Mutating an antibody Fv against a DUF4160 domain-containing protein

The target, a DUF4160 domain-containing protein from Pseudomonadota: MVTTARFDDVRVVIYSNDHRPCHVHVMNWEHEAVFHLRCPEGPPQLRINYGFTYRRLKLLCALLTEDLAYQCQQWKEIHGDFD

The starting antibody Fv, made of VH and VL: VH: QVQLKESGPGLVAPSQSLSITCTVSGLSLTSNGLNWVRQPPGKGLEWLGMIASDGRTYYNSTLKSRLSISKDNSKSQIFLKMNSLQTIDDARYYCVRFDDTDFIKTYWGQGTLVTVSA VL: QAVVTQESALTTSPGETVTLTCRSSTGAVIEYYDVNWVQEKPDHLFTGLIGATNNRQPGVPARFSGSLIGDKAALTITGAQTEDEAIYFCALYRRGVLVFGGGTKLTVL

Predicted structure:
Amino acid sequence: MVTTARFDDVRVVIYSNDHRPCHVHVMNWEHEAVFHLRCPEGPPQLRINYGFTYRRLKLLCALLTEDLAYQCQQWKEIHGDFD
Amino acid sequence: QVQLKESGPGLVAPSQSLSITCTVSGLSLTSNGLNWVRQPPGKGLEWLGMIASDGRTYYNSTLKSRLSISKDNSKSQIFLKMNSLQTIDDARYYCVRFDDTDFIKTYWGQGTLVTVSA
Amino acid sequence: QAVVTQESALTTSPGETVTLTCRSSTGAVIEYYDVNWVQEKPDHLFTGLIGATNNRQPGVPARFSGSLIGDKAALTITGAQTEDEAIYFCALYRRGVLVFGGGTKLTVL
């Protein structure tokens, strides 16, 4: 796994064992959410949520949107193609 | 300073229920989850379950039907209930704060010994 | 639920590098778990060493490191010391659920 970013108490992770389409896992020790990045243009879209509040998910999505180019680059370095 | 302290009955008769309290200082239960772990004499560690900061509970699937974990945030206490004890449940029982980040250390209670007397 | 396998025992000498391993025997992909490493010394002294697979916890000596190697999690002790003689447990954590390995007895002679 590759930790691509840290925001407050969460980390953003890309797993080498995952497959397309391009996505990231955002997690802390109690919660996890999976966002489809929709590389290269976005916007990131929530796929799965394990425990984050709606307000928290909106913040996470906004942070991922601001960091989208880097996250897409990291996905491509690990997996080669977005979809 | 963070301290976790378990308090339990010591001896439990077969088929009876176990209740253990973990009293927590130095951590808020509204921002920290806690785990229950046991170690039978001379054996390894077995995770029993956890209660998250938001009150959700997770259990070891092999023991789930016998376990109940709860808490009282205002008293800084976490509770373990286990039903239908047998001698295989002899162990030292611990509450544990595991850390999955760089920010908080793992903390172990001292453990409380529980013996199921025949 | 995953079954977690560790070496039952390993022997090393002071100054040697030793690696303890941890894997799922049921084929679960180790990358998807946060791996924790815990040291047990007499009498029931438990010390957390590694969290989140590779994060050394505060106060843990730098000779301890965590990593992934293939389908295994690894605890490496670079330059083992006599006080490192202990039982080492790994635990696999995901989504509120934690599973311990059976533990590795490390002897340092």

Every structure and binding outcome described here came from computational prediction, and none was measured. Residues are numbered sequentially along each chain, not by an antibody convention. Antibody residues carry the label VH or VL, and unlabelled residues belong to the target.

The site spanned several strands and their adjoining loops. In the starting model, the loop residues Trp29 and Glu30 met CDR-H2, with CDR-H3 and CDR-L3 also reaching Trp29. CDR-L1 lay against Met1 and the loop from Tyr15 to Asp18, while the strand residues Arg11 and Glu32 formed salt bridges with VL. Each round was compared with the parent, meaning the best design up to that point.

Round 1. VL tyrosine 93, in CDR-L3, was mutated to phenylalanine. The tyrosine had rested against Trp29 and hydrogen-bonded to its backbone. Versus the parent, the variant was predicted to bind about equally well, and the parent was kept. Phenylalanine lost the hydrogen bond but preserved the ring contact, while VL Asn36 reached Trp29 and VL Arg95 bonded to Tyr50. The hydroxyl therefore seemed dispensable, or its loss was offset nearby.

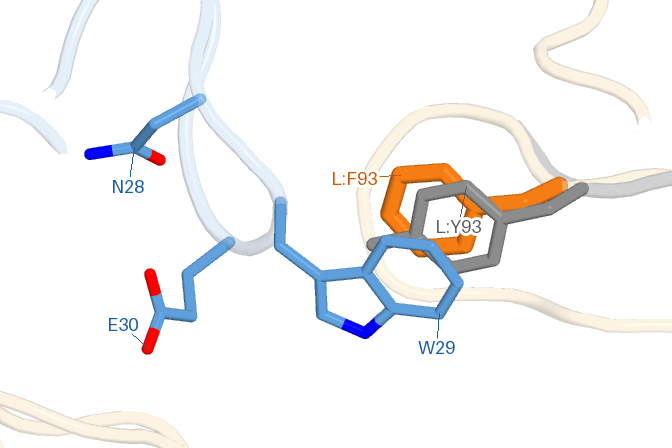
VL tyrosine 93 to phenylalanine beside Asn28, Trp29 and Glu30, with the old side chain gray, the new one orange and target residues blue. Each close-up shows one of several predicted models, with close polar atoms joined by dashes; some don't hold up in repeat predictions, and the text doesn't count them.

Round 2. VH serine 53, in CDR-H2, was mutated to asparagine, and VL arginine 94, in CDR-L3, to lysine. The serine had hydrogen-bonded to Glu30 through its backbone and side chain, and the arginine had formed a salt bridge with Glu32. In the model, the pair appeared to leave the antibody far worse at binding, and it was discarded. No reliable pose emerged. Both substitutions kept the general chemistry but altered size or shape, so a precise fit may have mattered at either position.

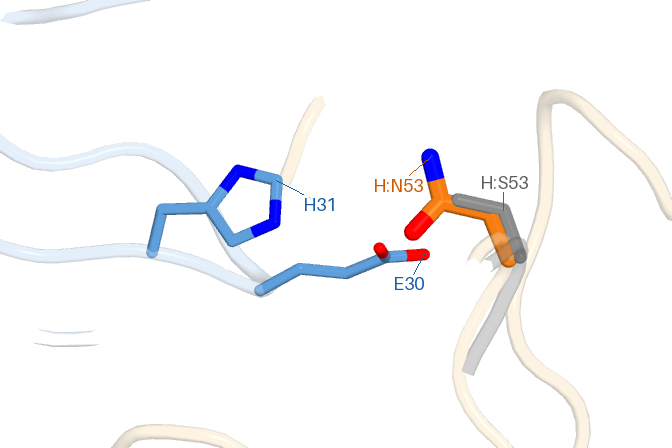
VH serine 53 to asparagine near Glu30 and His31, with the variant laid onto the parent's pose.

Round 3. VL alanine 28, in CDR-L1, was mutated to threonine, and VL alanine 52, in CDR-L2, to leucine. The first had made no consistent target contact, and the second had only grazed Met1. With both in place, the antibody was predicted to outperform the parent by a wide margin, and it became the new parent. VL Thr28 still had no lasting contact, and VL Leu52 merely brushed Met1, Arg11 and Trp29. In CDR-H3, however, VH Asp100 now lay against Asn28, and VH Thr101 against Val10 and Arg11. The benefit may have been indirect, through a better seating of that loop, but this round could not apportion it between the mutations.

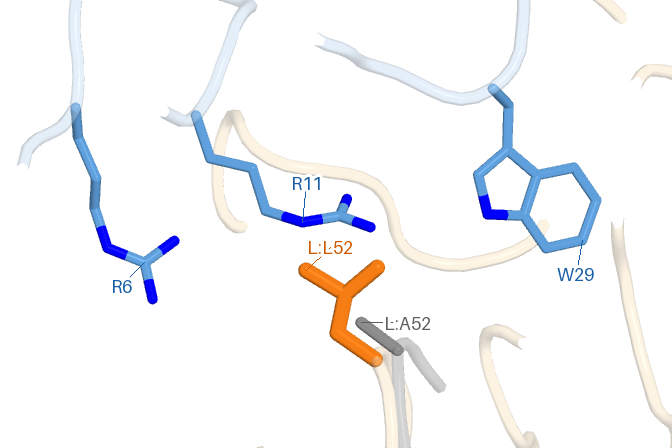
VL alanine 52 to leucine, shown with Arg6, Arg11 and Trp29.

Round 4. VH aspartate 102, in CDR-H3, was mutated to proline. The aspartate had made only glancing contact with Asp8. In the presence of proline, predicted binding appeared diminished, so the parent stood. The proline settled against Arg6, and contacts with His31 and Trp29 appeared elsewhere, but VH Asp100 left Asn28 and VH Thr101 left Asp9 and Val10. Proline restricts the backbone, and it probably bent the loop away from these contacts.

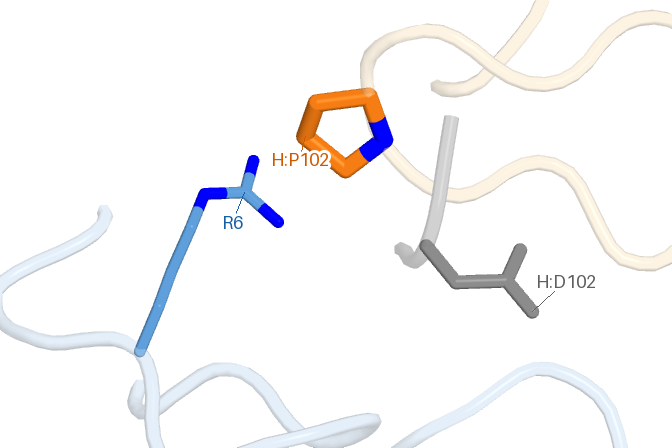
VH aspartate 102 to proline beside Arg6, with the parent laid onto the new pose.

Round 5. VL asparagine 36, in CDR-L1, was mutated to tyrosine. The asparagine had scarcely reached Trp29. Versus the parent, the variant was predicted to bind better, and it was carried forward. The tyrosine both packed against Trp29 and hydrogen-bonded to it. VH Asn35 also met Trp29, and VH Arg56 bonded to the backbone of Glu30. A longer aromatic side chain with a polar tip apparently suited the large indole ring, helping to enclose it.

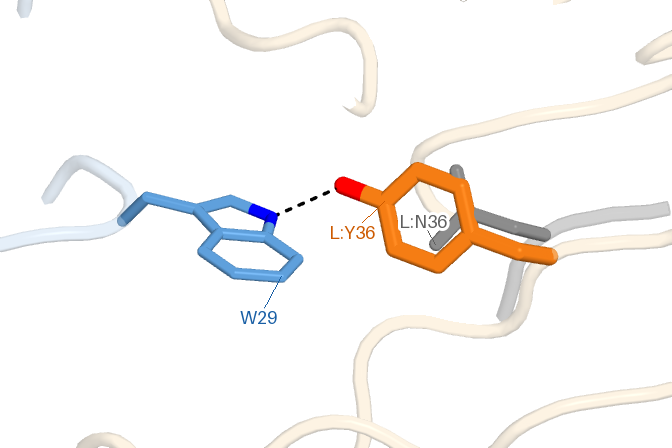
VL asparagine 36 to tyrosine beside Trp29.

Round 6. VH phenylalanine 98, in CDR-H3, was mutated to isoleucine. Its ring had lain against Trp29. In the model, the mutation appeared to leave the antibody worse at binding, and it was dropped. Isoleucine still touched Trp29, but the hydrogen bonds from VH Gly33 and VH Ser53 to Glu30 disappeared. New contacts of VH Tyr58 with Glu30, and of CDR-H3 with Arg6 and Asp9, did not compensate. Replacing a flat ring with a branched side chain probably shifted how the loop bearing Trp29 and Glu30 sat.

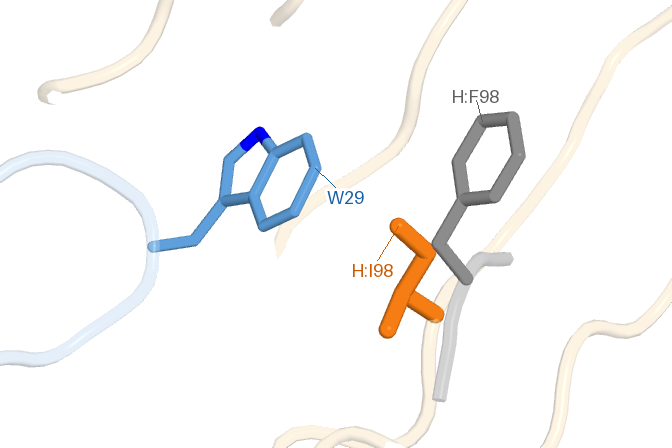
VH phenylalanine 98 to isoleucine beside Trp29, with the parent laid onto the new pose.

Round 7. VH serine 53 was mutated to asparagine, this time with VH phenylalanine 103, in CDR-H3, to leucine. The serine had hydrogen-bonded to Glu30, and the phenylalanine had rested on Arg6. With these mutations in place, the antibody was predicted to underperform the parent severely, and neither was kept. The asparagine only skimmed Glu30 and His31, and the leucine left Arg6 for a faint contact with Asp8. VH Asn53 was common to this round and round 2, suggesting that Glu30 preferred the small serine, although the mutation was never tested alone.

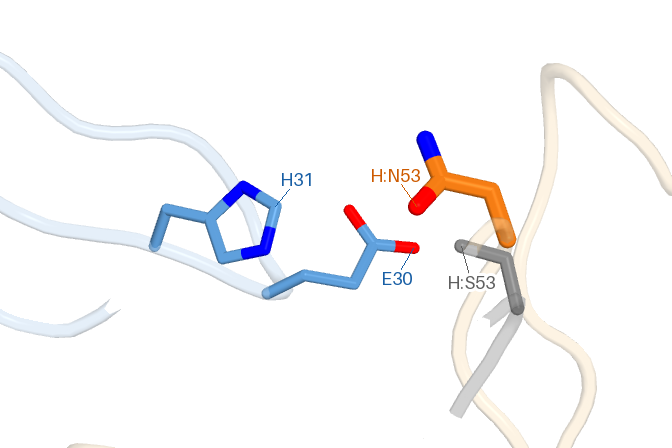
VH serine 53 to asparagine, shown with Glu30 and His31.

Round 8. VH aspartate 54, in CDR-H2, was mutated to histidine, and VH threonine 101, in CDR-H3, to asparagine. The aspartate had sat near the like charge of Glu30. The threonine had packed against Asp9 and Val10, with its backbone bonded to Arg6. In the presence of the pair, predicted binding appeared greatly diminished, and the parent was retained. The histidine hardly met Glu30. The asparagine kept the packing, extended it to Arg11, and bonded to Arg11 and the backbones of Asp9 and Met27. However, the bond to Arg6 was gone, VH Asp100 lost its contact with Asn28 and its bond to Trp29, and VH Arg56 released the Glu30 backbone. The new bonds may have come at the cost of displacing CDR-H3, though either mutation could have been responsible.

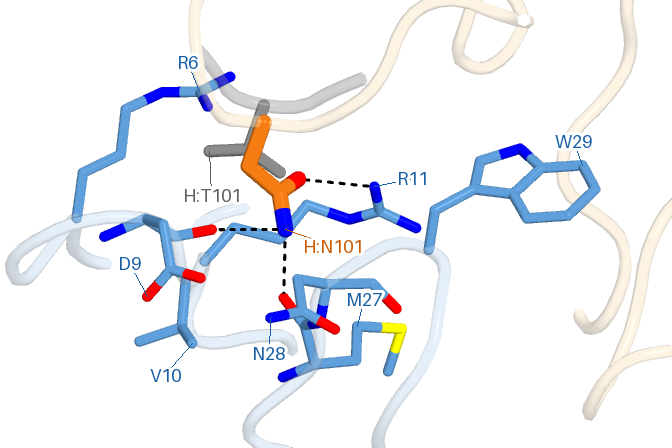
VH threonine 101 to asparagine among Arg6, Asp9, Val10, Arg11, Met27, Asn28 and Trp29.

Round 9. VL arginine 94 was mutated to leucine. The arginine had formed a salt bridge with Glu32 and a hydrogen bond with Tyr15. Versus the parent, the variant was predicted to bind far worse and was set aside. Leucine found no stable partner, and VH Arg56 lost its bond to Glu30. A shorter, nonpolar side chain can supply neither charge nor hydrogen bonds, which likely explained the decline.

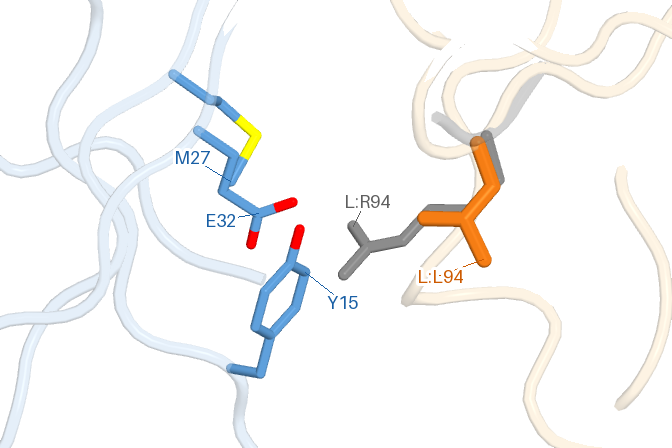
VL arginine 94 to leucine, shown with Tyr15, Met27 and Glu32.

Round 10. VH threonine 101 was mutated to glutamine. The threonine had contacted Arg6, Asp9 and Val10. In the model, glutamine appeared to leave the antibody much worse at binding, so threonine stayed. Only the Val10 contact survived at this position. VH Asp54 gained a bond to His31, while VH Arg56 lost its bond to Glu30. Together with round 8, this suggested that a compact, branched residue fitted here better than a longer amide.

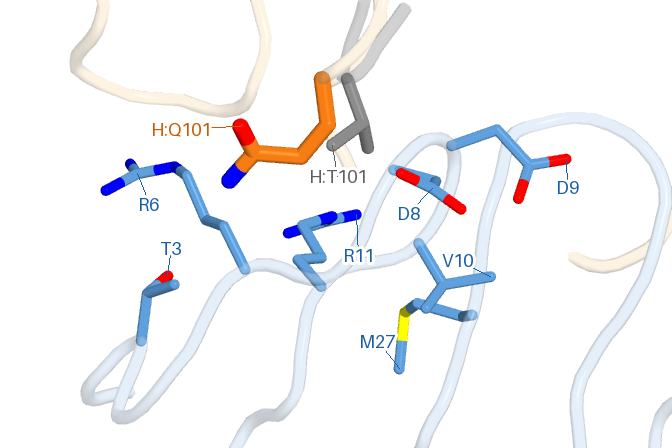
VH threonine 101 to glutamine, shown with target residues including Arg6, Asp9, Val10 and Arg11.

Round 11. VL glutamate 31, in CDR-L1, was mutated to tryptophan. The glutamate had hydrogen-bonded to the backbones of Met1, Ser16 and Asn17 and to the Ser16 side chain, while packing against Met1, Tyr15 and Ser16. With tryptophan in place, the antibody was predicted to fall far short of the parent, and the mutation was rejected. The complex could not be modelled with confidence. A carboxylate is well suited to accepting bonds from backbone amides, whereas the bulky indole probably neither fitted the space nor replaced those bonds.

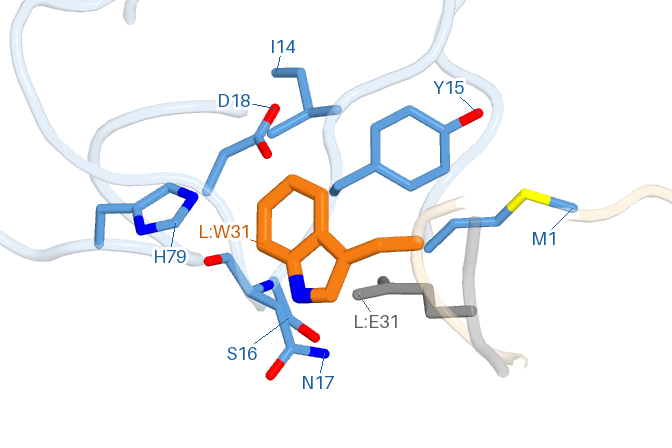
VL glutamate 31 to tryptophan near Met1, Tyr15, Ser16, Asn17 and Asp18, with the variant laid onto the parent's pose.

Round 12. VL leucine 52 was mutated back to alanine. The leucine had lightly touched Met1 and Arg11. In the presence of alanine, predicted binding appeared sharply diminished, and leucine was retained. Alanine made the same faint contacts, and VH Arg56 lost its bond to Glu30, which hardly explained so large an effect. The reversion nevertheless isolated one mutation from round 3 and showed that the leucine mattered in the model, perhaps by supporting neighboring loops.

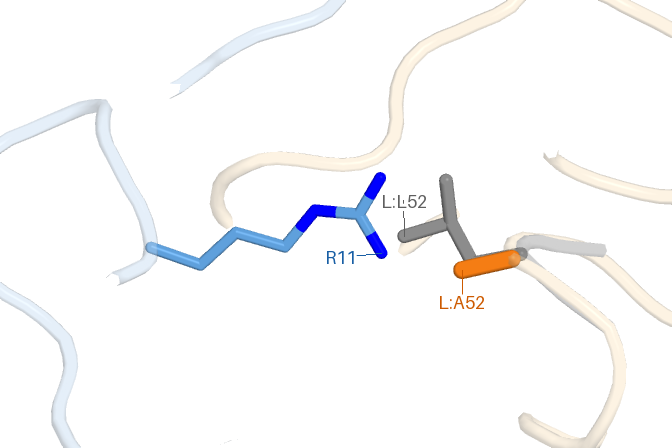
VL leucine 52 to alanine beside Arg11.

Round 13. VL arginine 94, the partner of Glu32 and Tyr15, was mutated to glutamate. Versus the parent, the variant was predicted to bind far worse, and it was not pursued. No dependable pose was found. The reversed charge presumably repelled Glu32. Since leucine had also fared badly, as had lysine in a paired mutation, arginine's reach and hydrogen bonding may have mattered alongside its charge.

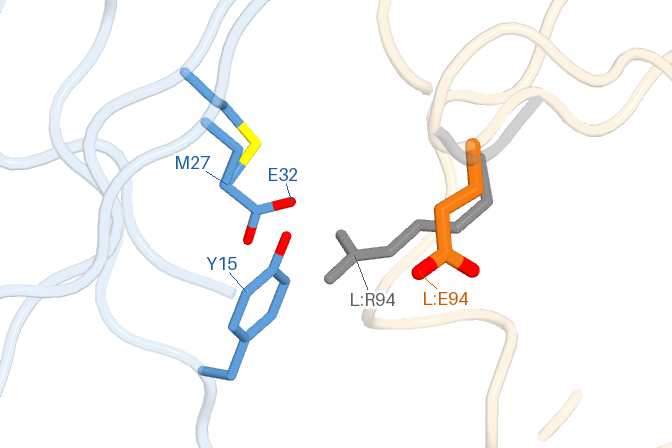
VL arginine 94 to glutamate near Tyr15, Met27 and Glu32, with the variant laid onto the parent's pose.

Round 14. VH aspartate 54 was mutated to glutamate, and VL leucine 52 to phenylalanine. The aspartate had lain close to Glu30, and the leucine had grazed Met1 and Arg11. In the model, the pair appeared to leave the antibody far worse at binding, and the parent stood. The glutamate packed against His31 and the phenylalanine against Arg11, but VH Arg56 lost its bond to Glu30 and VH Asp100 left Asn28. Either larger side chain may have nudged the interface out of register.

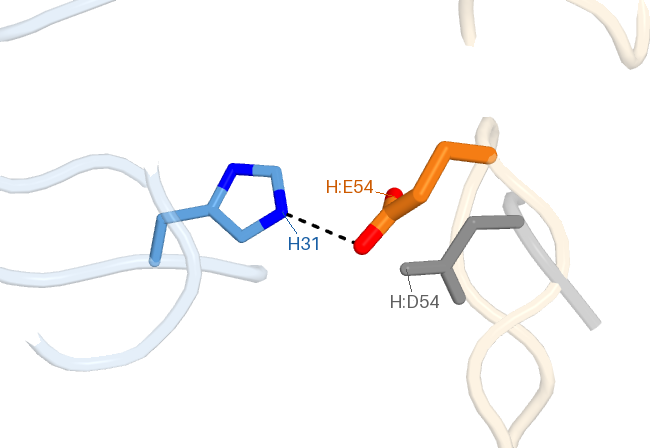
VH aspartate 54 to glutamate beside His31.

Round 15. VH alanine 52, in CDR-H2, was mutated to phenylalanine. The alanine had packed against Glu30. With phenylalanine in place, the antibody was predicted to outperform the parent, and the mutation was adopted. The ring also lay against Glu30, and no new partner accounted for the gain. It may simply have covered more of the glutamate's hydrocarbon stem.

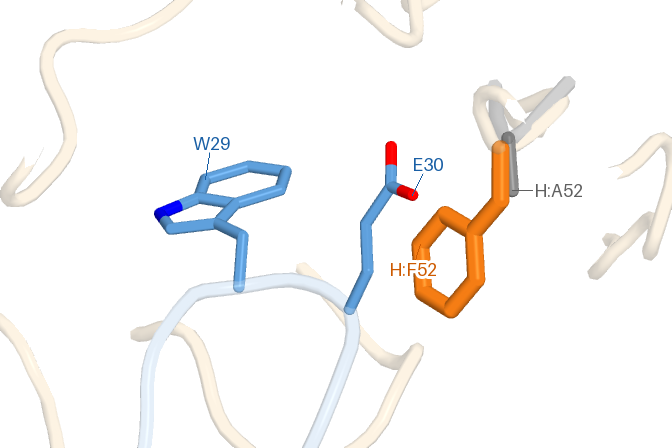
VH alanine 52 to phenylalanine, shown with Trp29 and Glu30.

The best design overall came from round 15 and carried VH Phe52 with VL Thr28, VL Tyr36 and VL Leu52. Its interface was modelled with confidence, and it was predicted to bind far better than the starting antibody.

The final sequence: VH: QVQLKESGPGLVAPSQSLSITCTVSGLSLTSNGLNWVRQPPGKGLEWLGMIFSDGRTYYNSTLKSRLSISKDNSKSQIFLKMNSLQTIDDARYYCVRFDDTDFIKTYWGQGTLVTVSA VL: QAVVTQESALTTSPGETVTLTCRSSTGTVIEYYDVYWVQEKPDHLFTGLIGLTNNRQPGVPARFSGSLIGDKAALTITGAQTEDEAIYFCALYRRGVLVFGGGTKLTVL

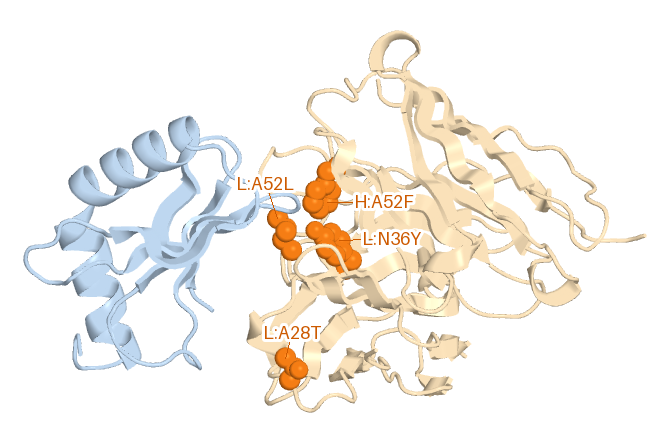
The final complex, with the target pale blue, the antibody pale orange and side chains that differ from the start as orange spheres.

The predictions favored an aromatic enclosure for Trp29, provided by VH Phe98, VL Tyr36 and a ring at VL position 93, where tyrosine and phenylalanine served about equally. Around Glu30, they favored packing by VH Phe52 and hydrogen bonds from VH Gly33, the small VH Ser53 and VH Arg56. They also favored arginine at VL position 94 for Glu32 and Tyr15, and glutamate at VL position 31 for the backbones of Met1, Ser16 and Asn17. The compact VH Thr101 suited Asp9 and Val10, and leucine was preferred at VL position 52 despite its slight direct contact.

The predictions disfavored proline at VH position 102, a longer amide at VH position 101, loss of the ring at VH position 98, and hydrophobic replacements for VL Glu31 or VL Arg94. An acid at VL position 94, facing Glu32, was also one to avoid. VH Asp54 remained near the like charge of Glu30, but its replacements were tested only in pairs, leaving its ideal side chain unresolved. New contacts did not by themselves improve predicted binding, and were often accompanied by the loss of existing ones along Asn28, Trp29 and Glu30.